The target is a bacterial SH3b domain-containing protein.

Target sequence: MKKQIYTLFFLIFFVSCNATAETFLSLKKNKVNVRYGPSFDSDVKYVYKKINLPLKQIDKKENFRRIIDMKNNSGWIHVSQLKNNNSVISTDLKILFKKPSSFAKPIAQLKKGRLLIVKECKKKWCSVETGKFTGWVDKENLWGISK

Starting minibinder sequence: MSSEEEKEKEQEKAFKVFMKLLKKQPNYEKKLKEFESIFEEGDSIAFYFLKWDVIDGASEEAKDFIHSRPKSPEELFDSFKKNFEKYLEEQ

Predicted complex (target, then binder):
């Protein structure tokens, strides 16, 4: 009885995921400084130049967020340069479909690394925009999907 | 008739509808060669796009019939490859 109670409590506590492990953000601007630390006094490490780029949040301090991109580059960004995640990146070749079905008419072939603006997701499908195209992709092989 | 034999018969019927549509296409001979190459190479994505190029102008009933039997696009590709090889042998 006692060991089962401790095991259950430990499993419940261990299974409780912190929100930062699954949180994605997007770049709000087309020029965004990434700093070594959570301060304007910290030196700029590099600069992102791709608006909407999805980033995984891995830490936060005050008005700064520590992010990691799909290529594992990391650093601190001020919240004024970030917004709620609105995009994903394809990690493999994908087909953009007219309807949320793998038998639907294809609109375009999407190369690996394509940024897709997400309009909505339902079950296994997301409605996306990319360039002038709007359509559906299955959720497989997308980076930036919150679980 | 067994479930597997019934499935194969229905897939063969779907293939025959597809072939009727293909034979009506502009540049039928060229498209036939393209499908031959696609099936030989196992290029299921190229198959998927070229298939839709063929069926896009067909009735919704014909499109539905072609897609209703296979459980997946991969199963459709495999079925059409098998039936296409049979078609070539019969020429």

All structures and outcomes described here are predictions from a structural model, plausible but not checked by experiment.

## Polar side chains on helix 3

What happens with I45T, Y48T and W52E? In the starting binder, Ile45 touches target Leu93 and Ile95. Binder Tyr48 rests against target Phe97, Phe103 and Pro106 and hydrogen-bonds to the backbone of Ser102, Phe103 and Ala104. Binder Trp52 lies along target Ala104, Lys105 and Pro106 and also bonds to the Ala104 backbone.

The result is a large predicted loss, with no reliable binding arrangement. Smaller, polar side chains probably cover this largely nonpolar surface poorly. The starting design remains the current lead.

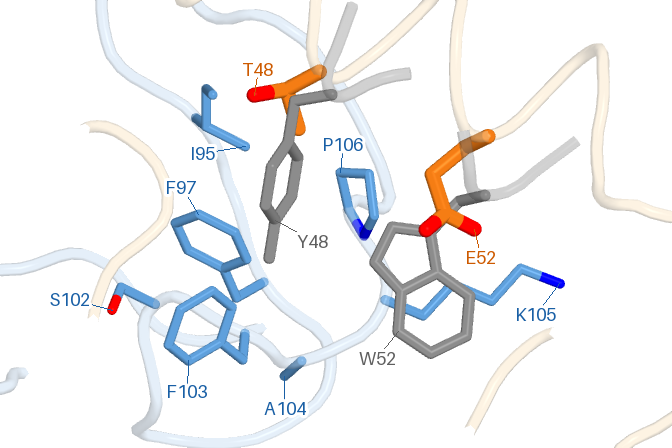
Y48T and W52E, with old side chains in gray, new ones in orange and target residues, including Phe97, Phe103 and Pro106, in blue. Dashes in these pictures mark polar contacts in a single prediction; the description keeps to bonds found in a majority of the models.

## Reshuffling the aromatic rings

How does the binder fare with Y48F, F49T and W52Y? Tyr48 and Trp52 supply its hydrogen bonds to the target backbone, while its Phe49 meets target Ile95, Pro106, Ala108 and Gln109.

This mutant is predicted to bind much worse, and its placement is uncertain. Keeping rings at 48 and 52 may not make up for losing the original hydrogen-bonding groups and the bulk of Phe49.

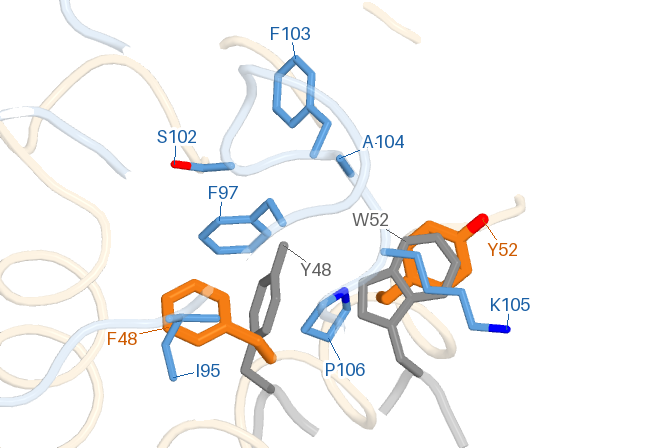
Y48F and W52Y beside target Phe97 and Ser102 through Pro106.

## Positions 48 and 62

What if Y48L is paired with A62T? Binder Tyr48 sits among target Phe97, Phe103 and Pro106, whereas binder Ala62, on helix 4, has no consistent contact with the target.

A large loss is predicted, and no clear complex emerges. Leucine cannot make tyrosine's hydrogen bonds, and beta-branched threonine may disturb helix 4, but the two effects cannot be separated.

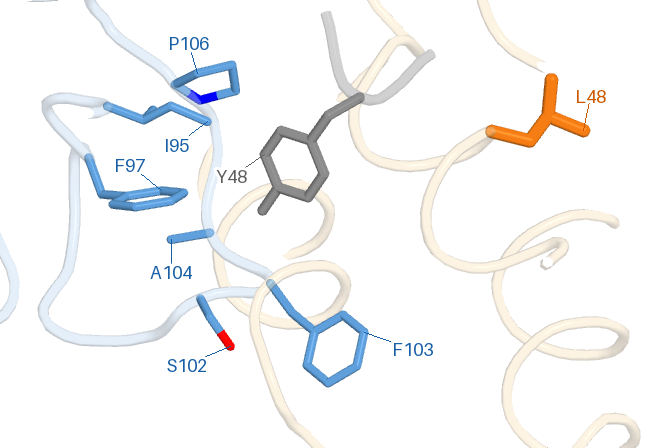
Y48L, laid onto the earlier design's pose, near target Phe97, Phe103 and Pro106.

## Position 45 and the loop

What do I45L, P70Y and K71F do together? Binder Ile45 contacts target Leu93 and Ile95. In the binder's loop, Pro70 leans on target Phe103, which Lys71 only grazes.

They bring a large predicted gain, and this mutant becomes the current lead. Leu45 keeps both contacts and also reaches target Gln109, while Tyr70 and Phe71 merely brush Phe103. Binder Trp52 adds a hydrogen bond to the Phe103 backbone, and binder Phe49 leaves target Ala108. Helix 3 may settle more favorably, though the contacts do not show which mutation is responsible.

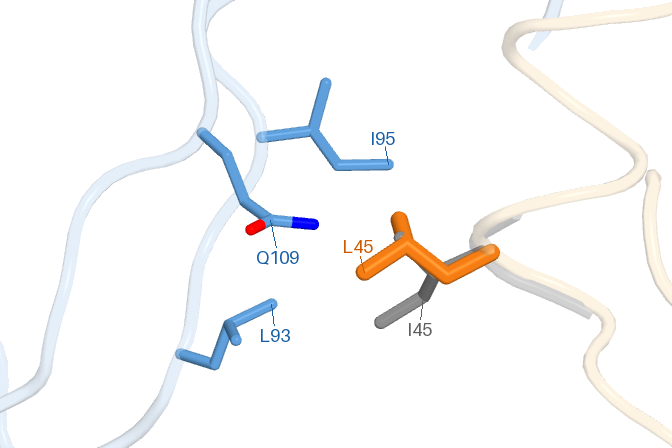
I45L with target Leu93, Ile95 and Gln109.

## Around target Phe103

What follows from H67F and P73N? Binder His67 touches target Phe103 from helix 4, and binder Pro73 touches target Ser102 and Phe103 from helix 5.

Predicted binding is much worse than for the current lead, with no dependable fit. Phenylalanine may crowd the site, or asparagine may lack the rigid, nonpolar surface that proline offers.

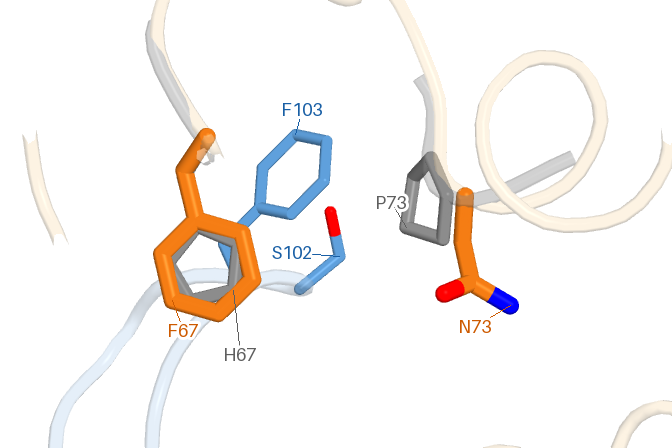
P73N and H67F next to target Ser102 and Phe103.

## Ring for ring

How do the aromatic exchanges F49Y, W52Y and H67F turn out? Binder Phe49 now contacts target Pro106 and Gln109, binder Trp52 bonds to the backbone of target Phe103 and Ala104, and binder His67 adjoins Phe103.

The prediction is a large loss, with the binder's position unresolved. Aromatic character alone seems insufficient, perhaps because ring size and the placement of polar atoms also matter.

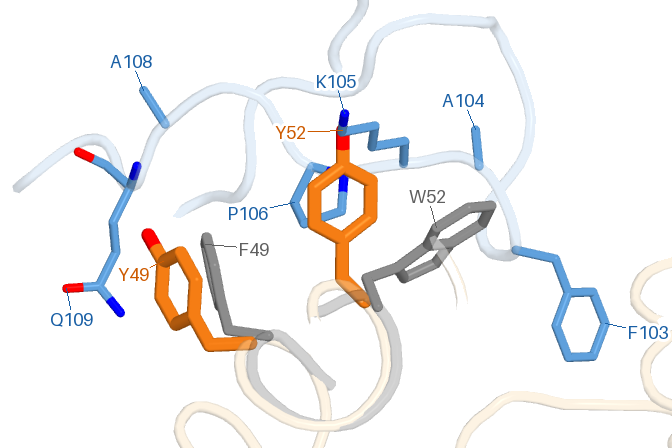
W52Y and F49Y, overlaid on the earlier design's pose, with target Phe103 through Pro106, Ala108 and Gln109.

## A longer acid and a leucine

What is the effect of D56E with H67L? Binder Asp56 forms a salt bridge with target Lys105, and binder His67 lies against target Phe103.

This mutant is predicted to bind worse. Glu56 keeps the salt bridge and Leu67 still meets Phe103. Binder Tyr48, however, trades target Phe97 for Ile95 and loses its backbone bonds to Ser102 and Phe103, while binder Phe49 regains target Ala108. The cost may come from this rearrangement of neighboring contacts.

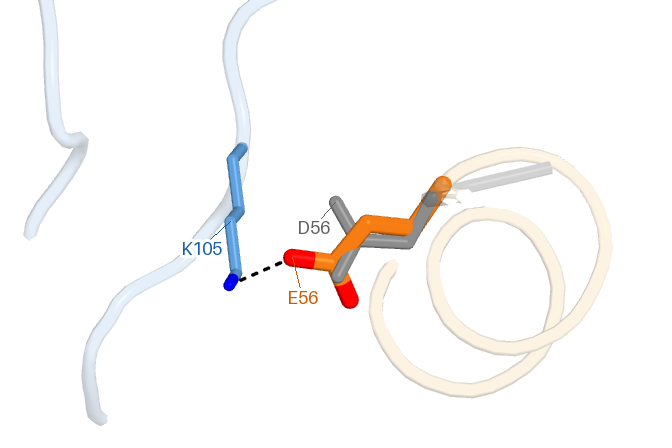
D56E facing target Lys105.

## Smaller residues at 67 and 70

Where do H67A and Y70N leave the binder? Its His67 presses on target Phe103, and its Tyr70 touches that residue lightly.

They cause a large predicted loss, and the binder shifts. Ala67 only skims target Ser101 and Phe103, as Asn70 does target Lys123, Lys124 and Trp125. Binder Leu45 leaves target Leu93, and binder Tyr48 loses its bonds to target Ser102 and Phe103. New contacts, including binder Lys51 with the Ser102 backbone and binder Ile66 with Phe103, apparently do not compensate. Bulk at 67 may help hold the orientation.

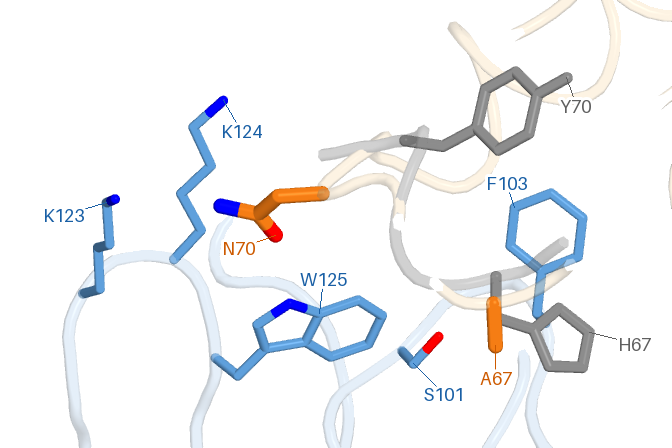
H67A and Y70N, with the old binder laid onto the new pose, near target Ser101, Phe103 and Lys123 through Trp125.

## Positions 49 and 56

What about F49L and D56F? Binder Phe49 sits against target Pro106 and Gln109, and binder Asp56 pairs with the positive charge of target Lys105.

Binding is predicted to be much worse, and the mutant cannot be placed reliably. Phenylalanine cannot form the salt bridge, a plausible cost, and the smaller side chain at 49 may add to it.

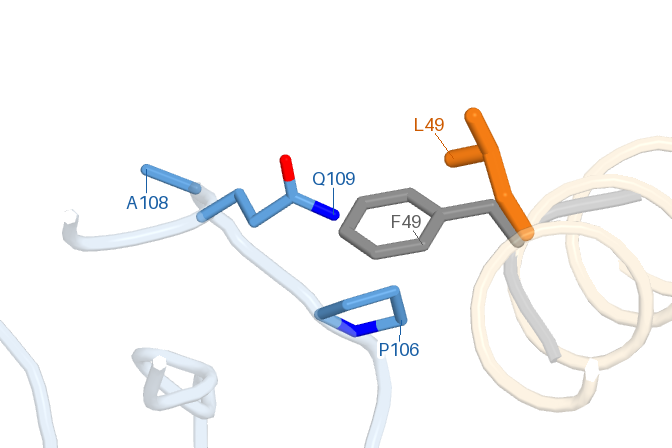
F49L, superimposed on the earlier design's pose, with target Pro106, Ala108 and Gln109.

## Moving a tryptophan

How does W52Y combine with L76W? Binder Trp52 spans target Ala104 to Pro106, and binder Leu76 touches target Phe103 from helix 5.

The pair gives a large predicted loss and no well-defined complex. Tyrosine may miss the backbone bonds available to tryptophan's indole, while a double ring at 76 may leave Phe103 too little room.

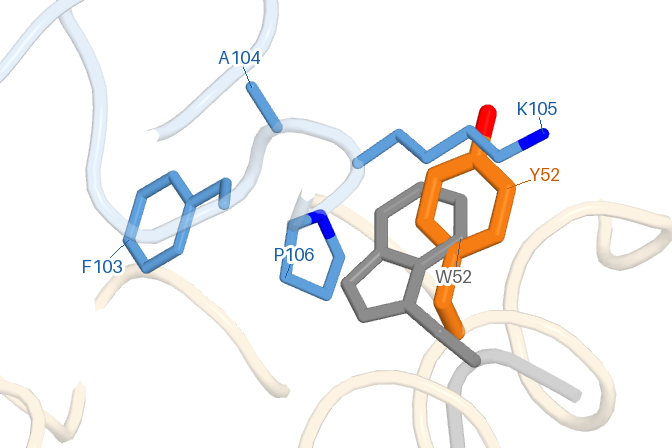
W52Y alongside target Phe103, Ala104, Lys105 and Pro106.

## An acid at position 49

What comes of F49D, Y70F and L76V? Binder Phe49 covers target Pro106 and Gln109. Binder Leu76 contacts target Phe103, with Tyr70 at the fringe of that site.

The mutant is predicted to bind much worse, with no trustworthy arrangement to inspect. Burying a charge beside Pro106 is a likely penalty, although the shorter valine could also contribute.

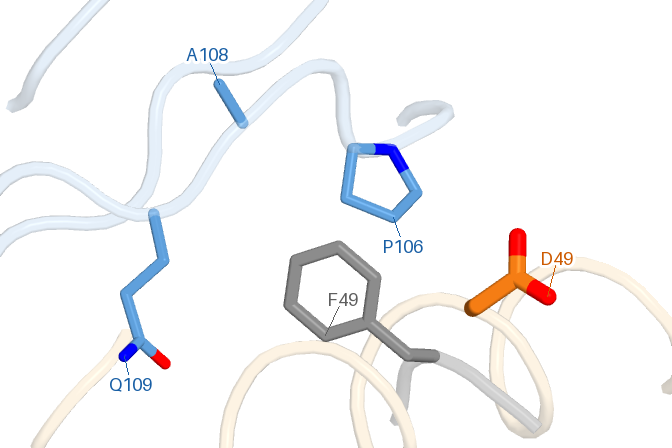
F49D near target Pro106, Ala108 and Gln109.

## Polar residues at 52, 56 and 73

How does the design respond to W52D, D56Q and P73N? Binder Trp52 and Asp56 both contact target Lys105, and binder Pro73 meets target Ser102 and Phe103.

A large predicted loss follows, leaving the binding geometry unclear. The indole surface, the salt bridge and the proline ring disappear together, so any of them could account for it.

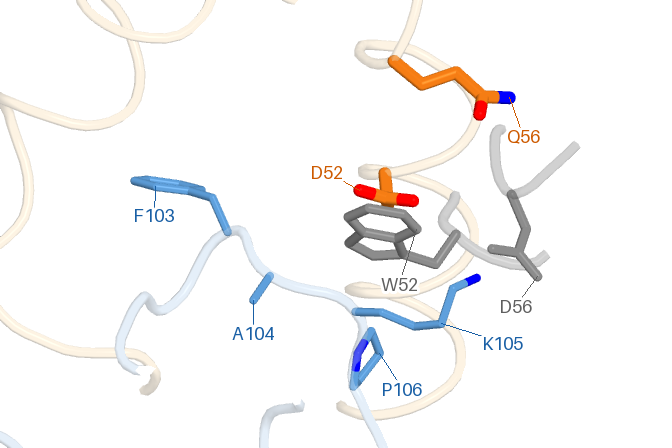
W52D and D56Q with target Phe103 through Pro106.

## Nonpolar residues at 52 and 70

What changes with W52F and Y70L? Binder Trp52 hydrogen-bonds to the backbone of target Phe103 and Ala104, while binder Tyr70 makes only glancing contact with Phe103.

Predicted binding drops sharply, and no convincing fit is found. Phenylalanine is smaller than tryptophan and has no side-chain hydrogen-bond donor, which may explain the loss, though Y70L cannot be excluded.

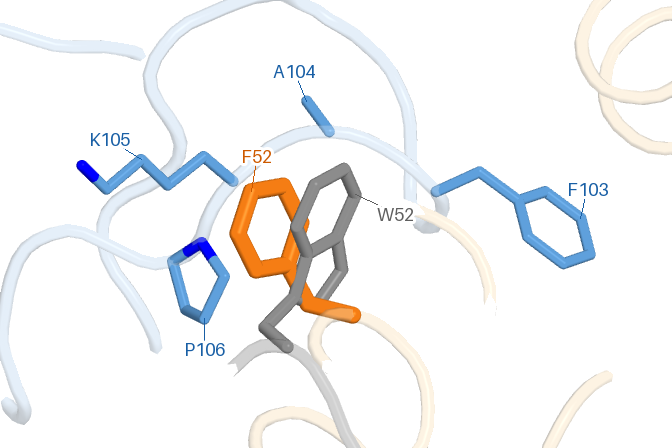
W52F against target Phe103, Ala104, Lys105 and Pro106.

## Positions 48, 67 and 72

What results from Y48Q, H67Y and S72W? Binder Tyr48 and His67 both rest on target Phe103, which binder Ser72 scarcely reaches.

This is a large predicted loss, with the interface undetermined. Glutamine puts a polar group beside target Phe97 and Pro106, and the two larger rings may crowd Phe103.

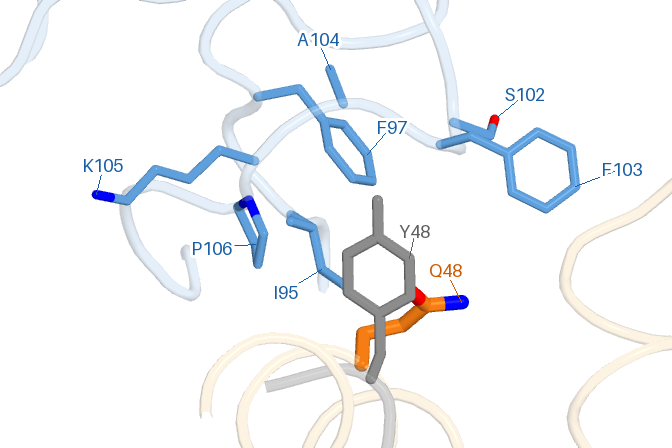
Y48Q among target residues including Phe97, Phe103 and Pro106.

## Helix 4 and the loop

How do H67L, Y70L and F71K compare with the current lead? Binder His67 contacts target Phe103, and the loop rings Tyr70 and Phe71 just brush it.

They are predicted to make binding much worse, with no settled placement. H67L retained a defined complex when paired with D56E, so the loop rings may matter more than their faint contacts suggest.

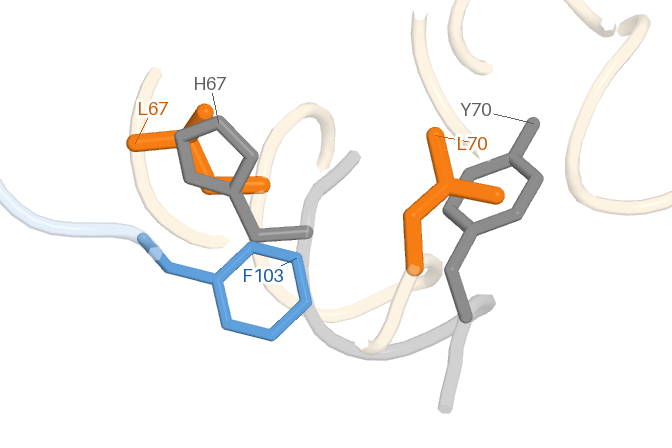
H67L and Y70L around target Phe103.

## Moving a ring along helix 3

What happens when L45Y accompanies F49L? Binder Leu45 touches target Leu93, Ile95 and Gln109, and binder Phe49 touches target Pro106 and Gln109.

The outcome is a predicted loss. Tyr45 keeps Ile95 and Gln109 and bonds to the Gln109 backbone, but gives up Leu93. Leu49 reaches only Pro106, and binder Trp52 loses its bond to target Phe103. The new hydrogen bond apparently does not repay the reduced packing.

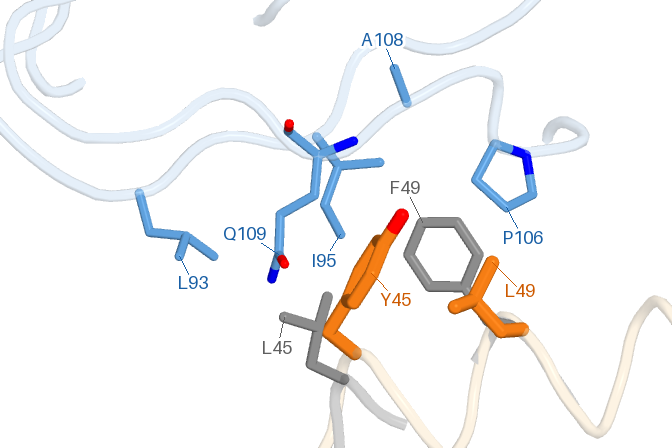
L45Y and F49L with target Leu93, Ile95, Pro106, Ala108 and Gln109.

## Positions 48 and 76

What do Y48F and L76K bring? Binder Tyr48 bonds to the target backbone from Ser102 to Ala104, and binder Leu76 lies against target Phe103.

Much worse binding is predicted, and the complex is poorly defined. Lysine probably sits badly in the nonpolar space beside Phe103, but the effect of removing tyrosine's hydroxyl is not isolated.

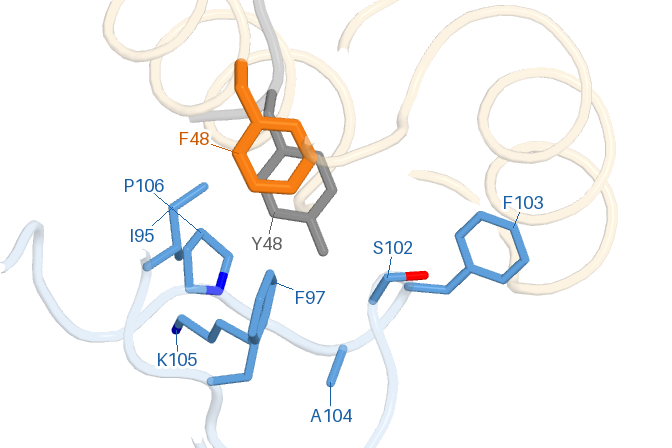
Y48F beside target Phe97 and Ser102 through Pro106.

## Aliphatic residues at 45 and 48

How does the binder do with L45I and Y48L? Its Leu45 contacts target Leu93, Ile95 and Gln109. Its Tyr48 contacts target Phe97, Phe103 and Pro106, besides bonding to the target backbone.

The mutant is predicted to bind better and becomes the current lead. Ile45 touches Ile95 and Gln109, and Leu48 touches Phe97 and Pro106 without any hydrogen bonds. Binder Phe49 regains target Ala108, while binder Trp52 loses its bond to target Phe103. Nonpolar fit may be enough at 48, although the contacts do not fully explain the gain. The earlier loss with Y48L may therefore reflect A62T or the absence of the loop rings.

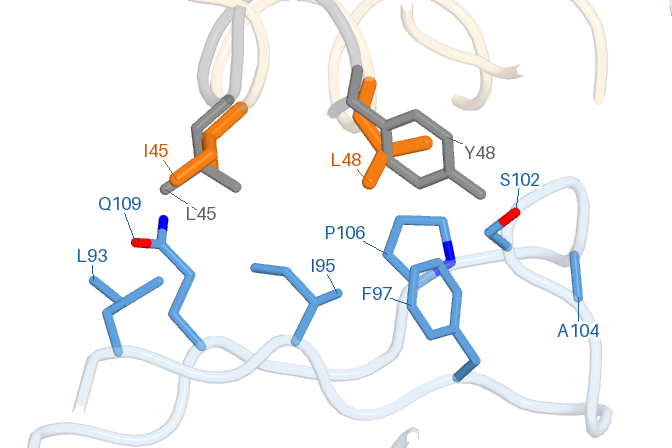
Y48L and L45I with target residues including Ile95, Phe97, Pro106 and Gln109.

## Positions 52 and 73

What is the effect of W52Y with P73W? Binder Trp52 lies across target Ala104, Lys105 and Pro106 and bonds to the Ala104 backbone. Binder Pro73 abuts target Ser102 and Phe103.

The predicted loss is large, with no reliable orientation, so the current lead stands. Tyrosine may not reproduce the indole's fit, and tryptophan may be too bulky for proline's place.

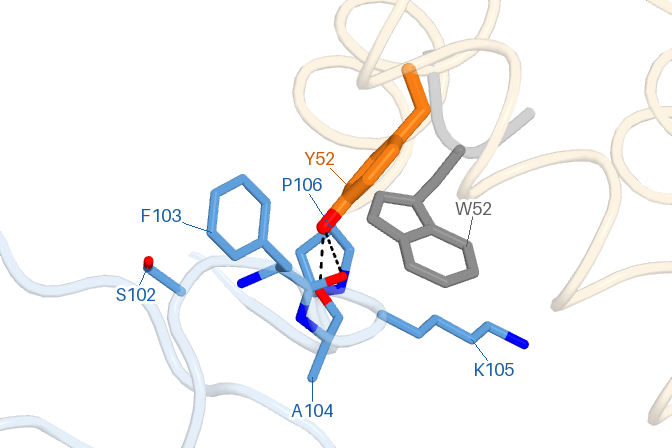
W52Y near target Ser102 through Pro106.

## What the target favors

The best design overall is the L45I and Y48L mutant, which is predicted to bind much better than the start. With position 45 back to isoleucine, it differs from the start by Y48L, P70Y and K71F.

Final sequence: MSSEEEKEKEQEKAFKVFMKLLKKQPNYEKKLKEFESIFEEGDSIAFLFLKWDVIDGASEEAKDFIHSRYFSPEELFDSFKKNFEKYLEEQ

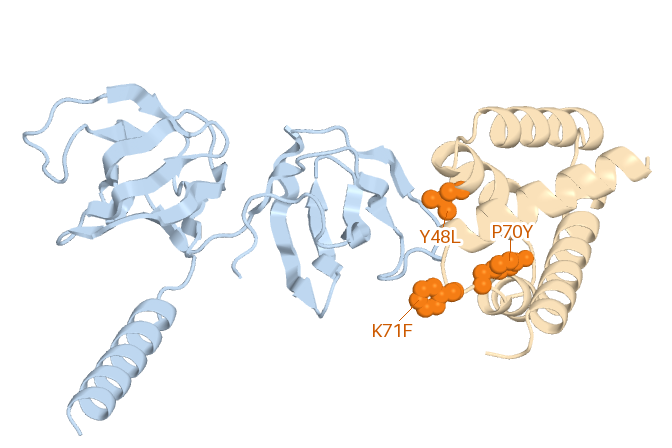
The whole final complex, with the target in pale blue, the binder in pale orange and side chains that differ from the start as orange spheres.

The predictions favor a nonpolar face on binder helix 3: isoleucine or leucine at 45 against target Ile95, leucine at 48 against target Phe97 and Pro106, and phenylalanine at 49 against target Pro106, Ala108 and Gln109. They also favor binder Trp52, which covers target Ala104 to Pro106 and bonds to the backbone, and binder Asp56, which pairs with target Lys105.

Around target Phe103, the preferred binder residues are His67, Pro73 and Leu76, with aromatic rings at loop positions 70 and 71. Tyr70 rests on Phe103 in the final design.

The predictions argue against small polar or charged residues at binder positions 48, 49 and 52, a charge at 76, bulky rings at 73 or 76, and replacing Trp52, Asp56 or His67, even conservatively. Every mutant carries several mutations, so these preferences are inferred from combinations and may depend on the neighboring residues.